The target is a Tol-pal system-associated acyl-CoA thioesterase from Zetaproteobacteria.

Target sequence: MTGFIHTLDIRIYYEDTDHGGVVYYANYLKFMERARTELLRTGGFEQDRIEDEYDIMFAVTEAHLRYLKPARFNDLIRIETRIAKVRGARILFHQQALHLPDERLLVDAQIHVASITRAGKVRRLPEELRAFFQKHADISKEAT

Starting antibody Fv, with the heavy and light chains each numbered sequentially: VH: EVQLVQSGAEVKKPGESLKISCKGSGYTITDYAIHWVRQAPGQRLEWMGSIFQKYSAIAYNQKFKDRFVFSLDTSVSTAYLQISSLKAEDTAVYYCARQDEEYLDYWGQGTTVTVSS VL: DIQMTQSPSSVSASVGDRVTITCSASQGIEKYLNWYQQKPGKAPKLLIYHASTLQSGVPSRFSGSGSGTDFTLTISSLQPEDFATYYCQYLFGMESTFGGGTKLEIK

Modelled complex:
Amino acid sequence: MTGFIHTLDIRIYYEDTDHGGVVYYANYLKFMERARTELLRTGGFEQDRIEDEYDIMFAVTEAHLRYLKPARFNDLIRIETRIAKVRGARILFHQQALHLPDERLLVDAQIHVASITRAGKVRRLPEELRAFFQKHADISKEAT
Amino acid sequence: EVQLVQSGAEVKKPGESLKISCKGSGYTITDYAIHWVRQAPGQRLEWMGSIFQKYSAIAYNQKFKDRFVFSLDTSVSTAYLQISSLKAEDTAVYYCARQDEEYLDYWGQGTTVTVSS
Amino acid sequence: DIQMTQSPSSVSASVGDRVTITCSASQGIEKYLNWYQQKPGKAPKLLIYHASTLQSGVPSRFSGSGSGTDFTLTISSLQPEDFATYYCQYLFGMESTFGGGTKLEIK
């Protein structure tokens, strides 16, 4: 295995789809948010504890998505998450949605995240969080 | 009852900037993506990009990613298109439109922008 | 990226005629093709979405068909108020491309 790629597999239900029977485009952003939350969990970082202990929440500041192919009811999709860059209070995620089992690319996304206080003020990442993100960014860079 | 009402016509000189507004009423503006479409005199419709503020999601036609900025102020239910460093080629009518599912169901009336020296 | 080619660029027809306008995608887009009518000085108006679904309030003489790469808009019996420019549009996710338009002129 080369590099770090976090994965989260999601079954598509009717509630995830529009009238055409395909995943409503905004729902990929929800799936990707779940995947980022689970990535933090792998490092022992429960997001509610982060908020309580550090007064840090994460906000998506900008998301750029390329919607390439649809997913449909009962598809299994995989959200792949890589950390592309960590800088101060900012994290750039590269996230992709793949259809399984064929790994066809459905959505490609660049997700910009900032660490903020509950009051909405930008705040630098606590060192242990920054180190966690930087370690995974370095591993992802080596894999490509 | 859904309406998108755009700001009035603008006459500008090259190098200036402007900000077009698109006020939504009769619905919750943050529940829908807003698209920007321009049409130069006598020309086709040209898709510029879209914003879905609820998710901080933005898509640009690559042609427009440098000088064109989309934003939305939820407190006044208004989307904005900001154009900087105006050029004569920016002379056009600019439309905002609401996306429902995979189509644009409501359109603003258009804002005519004239850029001339 | 996906390109939309619309033909003809203009058509001249009489009231009562059947008019067909075509739109081709550079690659498969399933049913994510919409049709708009635009009259001079006015914003576009949605006629048909998902290739063949008629928008509420649009007369039944308008119809759309096709899937994949080739799509048509048909006006079964042209009326004087149908004099306009018609655009096809691909829209999927948050990205879109318009066709070049077809100007419908009445003889």

Nothing here is measured; all structures and outcomes are computed predictions.

The first step changes heavy Ala33 to Trp, in CDR-H1. Once this replacement is in the sequence, predicted affinity is lower than that of the starting design. The alanine only grazes the target's Tyr25, and with tryptophan the antibody cannot be placed reliably on the target. A slight contact need not mean spare room, and the indole ring is probably too large for this spot. Alanine stays.

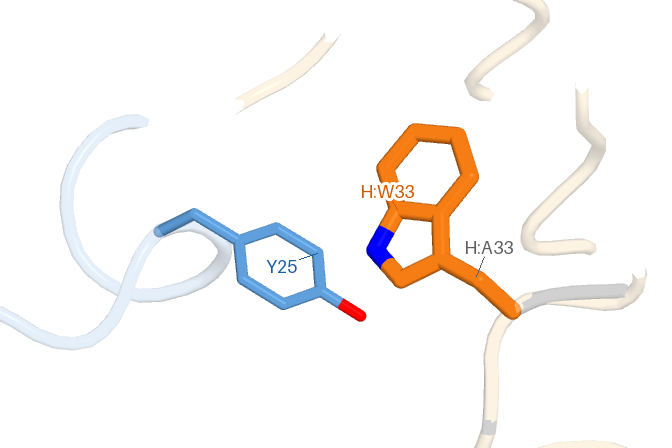
Heavy Ala33 to Trp is laid onto the earlier pose beside target Tyr25, with the old side chain gray, the new one orange and the target's residues blue. The close-ups each come from a single predicted structure, whose polar contacts are dashed; a bond that most other predictions lack is treated as absent in the text.

The next step takes heavy Tyr55 to Arg, in CDR-H2. If this replacement is made, binding is predicted to be poorer. The tyrosine rests against Ala26, Leu29 and Lys30 on a target helix, while the arginine variant has no dependable bound structure. Plausibly, a flat ring suits this largely nonpolar patch better than a flexible cation, which Lys30 may also repel. Tyrosine is kept.

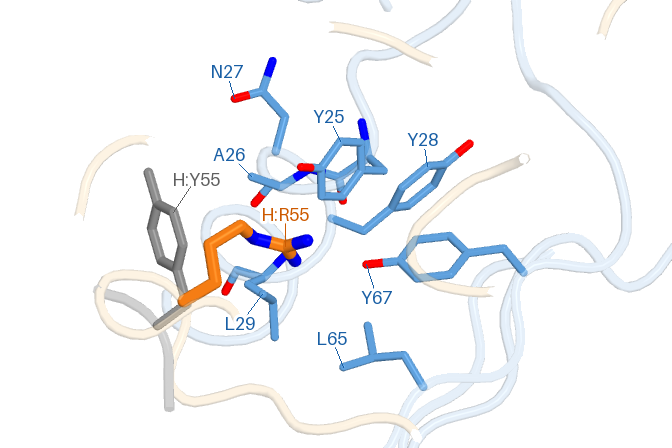
Heavy Tyr55 to Arg is overlaid on the earlier pose, with target residues including Tyr25, Ala26 and Leu29.

If heavy Ala57 to Gly is introduced in the same loop, the computed verdict for binding is impairment. The alanine brushes the target's Leu29, Ala63 and Leu65; with glycine, the position of the antibody becomes uncertain. Losing the methyl group removes a little nonpolar surface and frees the backbone, which may unsettle a loop whose neighboring residues hydrogen-bond to a target strand. The replacement is dropped.

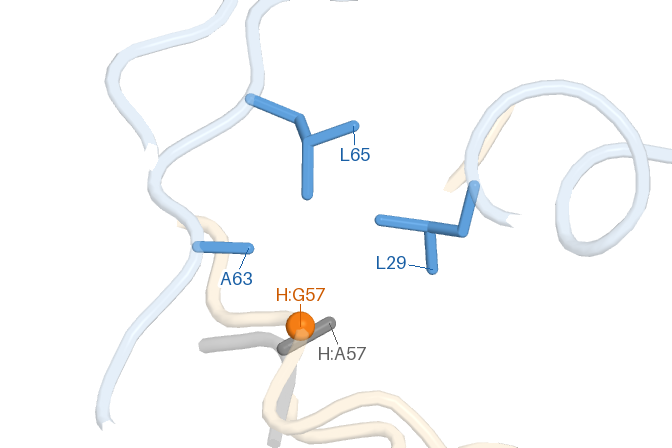
Heavy Ala57 to Gly is shown with target Leu29, Ala63 and Leu65.

Set against the best design so far, still the starting one, heavy Gln99 to Ile comes out worse in the prediction. This CDR-H3 glutamine lies against the target's Tyr25, and the isoleucine variant gives no trustworthy contacts to compare. More hydrophobicity is not automatically helpful beside an aromatic ring: isoleucine branches close to the backbone and may not fit where the slimmer glutamine does. Glutamine remains.

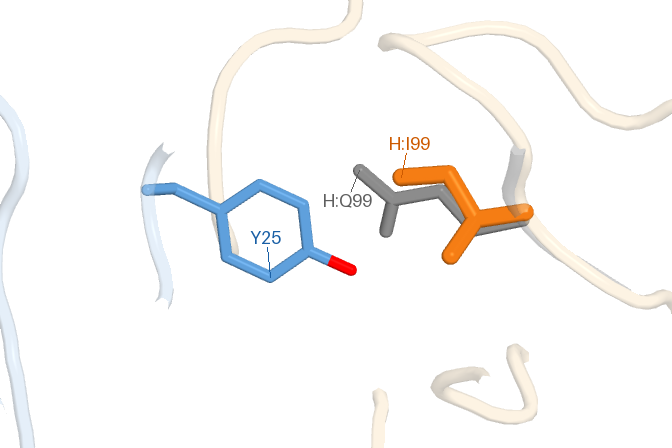
Heavy Gln99 to Ile is superimposed on the earlier pose next to target Tyr25.

What light Glu30 to Arg does, basically, is reduce predicted binding. The glutamate, in CDR-L1, forms a salt bridge with the target's Arg72. The variant settles into no clear binding mode, but a likely explanation is that the replacement turns an attraction into a repulsion between two arginines. It is not carried forward.

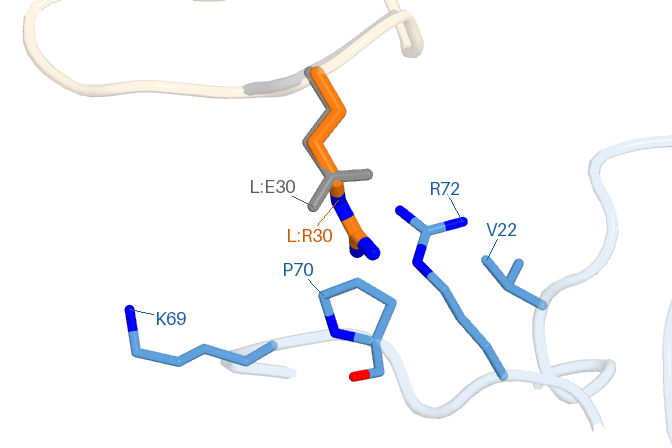
Light Glu30 to Arg is laid onto the earlier pose with target Val22, Lys69, Pro70 and Arg72.

Heavy Phe52 to Lys, in CDR-H2, is expected to lower affinity for the target. The phenyl ring sits against the target's helical residues Tyr25 and Ala26, whereas the lysine variant cannot be positioned with any certainty. Lysine lacks a broad packing face, and burying its charge here would presumably be costly. The starting design is still the best design so far.

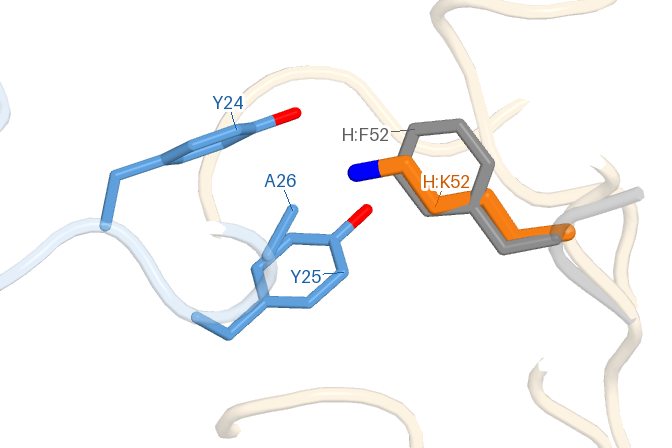
Heavy Phe52 to Lys is overlaid on the earlier pose with target Tyr24, Tyr25 and Ala26.

Once light Tyr32 to Leu is in the sequence, predicted affinity is much higher. This CDR-L1 tyrosine makes only glancing contact with the target's Val22 and Pro70, and the leucine merely skims Pro70, so the local contacts do not explain the gain. New ones appear elsewhere. Heavy Glu102 packs against target Val22, light His50 meets target Gly20, and light Glu95 hydrogen-bonds to the backbone of target Tyr67. One reading is that the smaller side chain lets the surrounding loops seat more closely. Light Leu32 is carried forward.

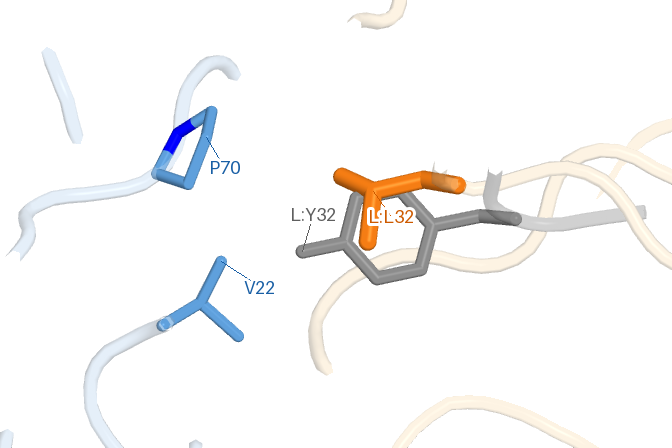
Light Tyr32 to Leu is shown with target Val22 and Pro70.

The next step combines heavy Ile58 to Leu, in CDR-H2, with light Phe92 to Leu, in CDR-L3. If both are made, binding is expected to be better than in the best design so far. Heavy Ile58 has a backbone-to-backbone hydrogen bond with the target's Ala63. Leucine keeps it, adds another with Leu65 and packs against Glu62 and His64 on the same target strand. Moving the side-chain branch outward may help the two backbones pair.

At light position 92, leucine covers the same target stretch as phenylalanine did: Tyr67, Leu68, Lys69 and Pro70. The new contacts are on the heavy chain, but because the replacements arrive together, neither can be given the credit alone. Both are kept.

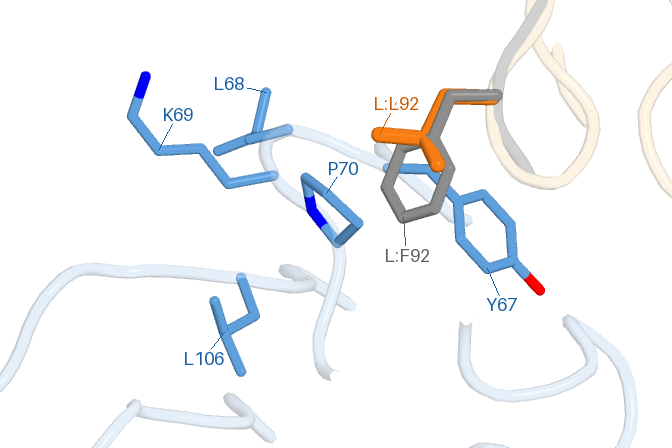
Light Phe92 to Leu is shown with target Tyr67, Leu68, Lys69, Pro70 and Leu106.

If light Gly93 to Thr is introduced into this updated design, the predicted verdict for binding is severe impairment. The glycine, in CDR-L3, lies just within reach of the target's Tyr25 and Tyr67, and with threonine no convincing complex emerges. There may be no room for a side chain near those rings, or the loop may need a backbone conformation that glycine adopts most easily. Glycine is retained.

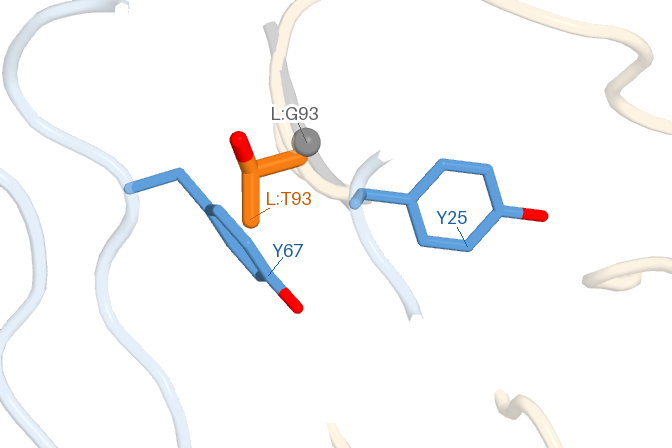
Light Gly93 to Thr is superimposed on the earlier pose with target Tyr25 and Tyr67.

Compared with the best design so far, light Gly93 to Ser is computed to be far worse. Glycine's faint contact with target Tyr25 and Tyr67 again gives way to an uncertain placement. Serine is small and unbranched, so threonine's branching is unlikely to be the whole problem; even a modest side chain seems too much. This replacement is also set aside.

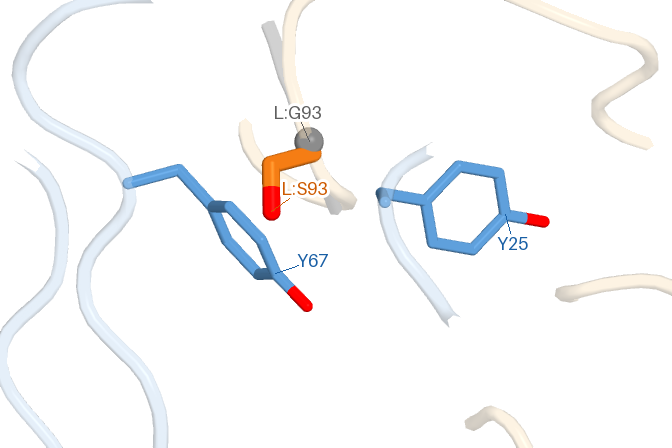
Light Gly93 to Ser is laid onto the earlier pose with target Tyr25 and Tyr67.

What light Leu92 to Asp does is sharply reduce modelled binding. Leucine lies along the target from Tyr67 to Pro70, while the aspartate variant yields no reliable arrangement. Aspartate is short and strongly hydrated, so it probably gives up nonpolar packing and pays to shed water, despite the nearby target Lys69. Leucine stays.

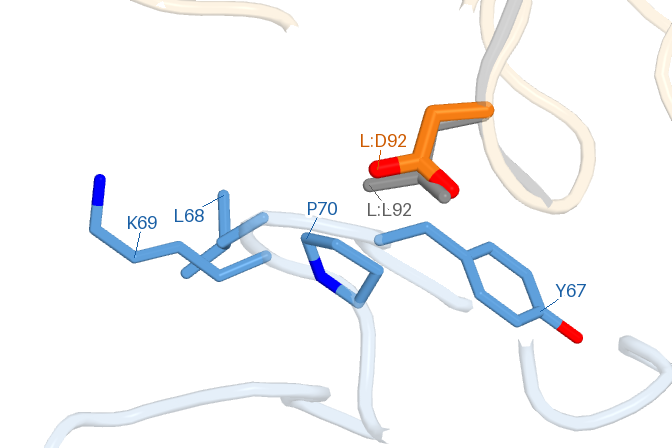
Light Leu92 to Asp is overlaid on the earlier pose with target Tyr67, Leu68, Lys69 and Pro70.

Light Gly93 to Leu is expected to lower affinity for the target greatly. Where glycine lightly touches target Tyr25 and Tyr67, the contacts of leucine cannot be assigned with confidence. A nonpolar side chain thus fails as the polar ones do, which points to space or backbone shape more than polarity. The best design so far keeps its glycine.

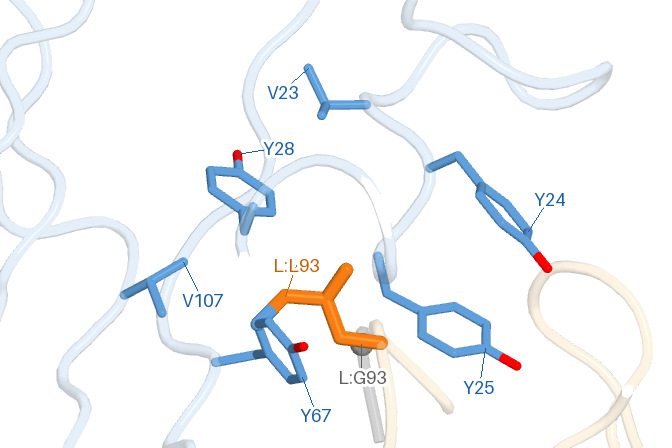
Light Gly93 to Leu is shown among target residues including Tyr24, Tyr25, Tyr28 and Tyr67.

Once light Glu30 to Trp is in the sequence, predicted affinity is higher. The salt bridge with the target's Arg72 is lost, and the tryptophan packs against that arginine instead. Light Leu32 also gains contact with target Val22, and light His50 with target His19. An electron-rich indole is a good partner for arginine, and a cation–π attraction may contribute. This would fit all the residues seen at this position: glutamate and tryptophan can each engage Arg72, whereas arginine would repel it. Light Trp30 is carried forward.

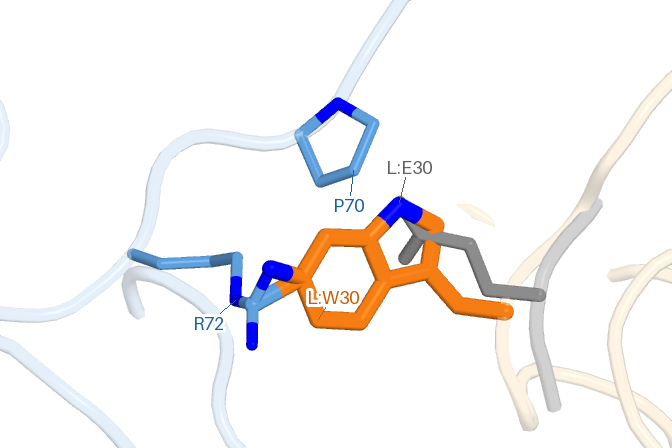
Light Glu30 to Trp is shown with target Pro70 and Arg72.

The next step pairs light Leu92 to Phe with light Ser96 to Ala, both in CDR-L3. If these replacements are made, binding is predicted to be comparable to that of the best design so far. Phenylalanine keeps the contacts from target Tyr67 to Pro70 and also reaches target Tyr28. Neither serine nor alanine at light position 96 touches the target consistently. Elsewhere, light Trp30 gains a hydrogen bond to the backbone of target Gly20, and light Glu95 packs against target Tyr67. The added contacts bring no clear benefit, so neither replacement is adopted.

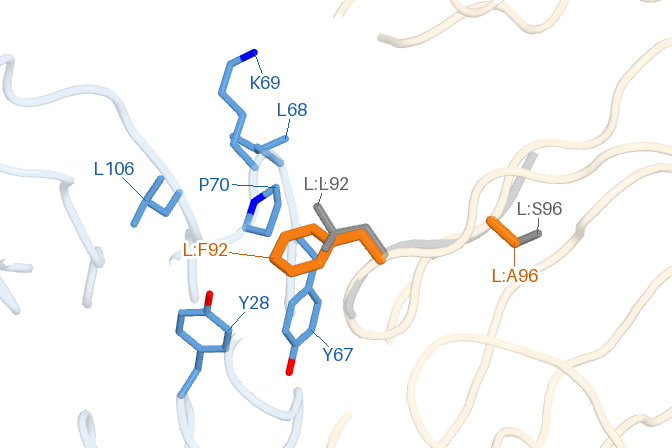
Light Leu92 to Phe and light Ser96 to Ala are shown with target residues including Tyr28 and Tyr67 through Pro70.

The best design overall carries heavy Ile58 to Leu together with light Glu30 to Trp, Tyr32 to Leu and Phe92 to Leu. It is predicted to bind far better than the starting design, and its interface is modelled with confidence.

Final sequence: VH: EVQLVQSGAEVKKPGESLKISCKGSGYTITDYAIHWVRQAPGQRLEWMGSIFQKYSALAYNQKFKDRFVFSLDTSVSTAYLQISSLKAEDTAVYYCARQDEEYLDYWGQGTTVTVSS VL: DIQMTQSPSSVSASVGDRVTITCSASQGIWKLLNWYQQKPGKAPKLLIYHASTLQSGVPSRFSGSGSGTDFTLTISSLQPEDFATYYCQYLLGMESTFGGGTKLEIK

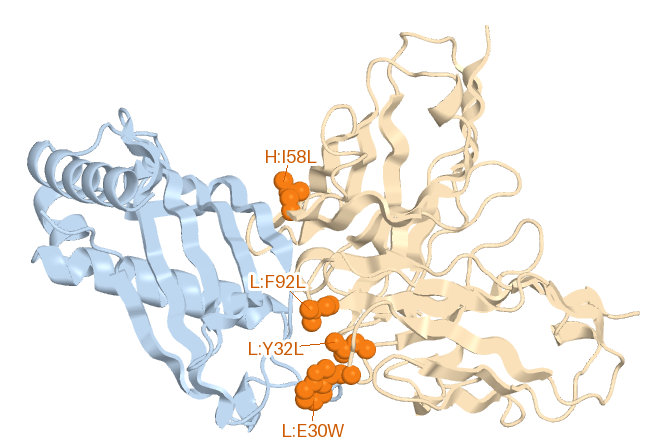
The whole final complex is shown with the target pale blue, the binder pale orange and the side chains that differ from the start as orange spheres.

On the target helix bearing Tyr25, Ala26 and Leu29, the predictions favor aromatic rings at heavy positions 52 and 55, with a small alanine at heavy 33 and glutamine at heavy 99 against Tyr25. Along the target strand from Glu62 to Leu65, they favor backbone pairing through heavy Ser56 and Leu58, with Ala57 kept between them.

In the light chain, they favor tryptophan at 30 against target Arg72, leucine over tyrosine at 32, a nonpolar leucine or phenylalanine at 92 along target Tyr67 to Pro70, and glycine at 93. The modelled interface also draws on light Asp1 and Glu95 for salt bridges to target Arg66, light Met94 for packing against target Tyr25 and Tyr67, and heavy Glu101 for hydrogen bonding to target His19, although no step tests these positions.

The predictions argue against a positive charge at heavy 52, heavy 55 or light 30, and against tryptophan at heavy 33, glycine at heavy 57 or isoleucine at heavy 99. They argue most strongly against aspartate at light 92 and against giving light 93 a side chain.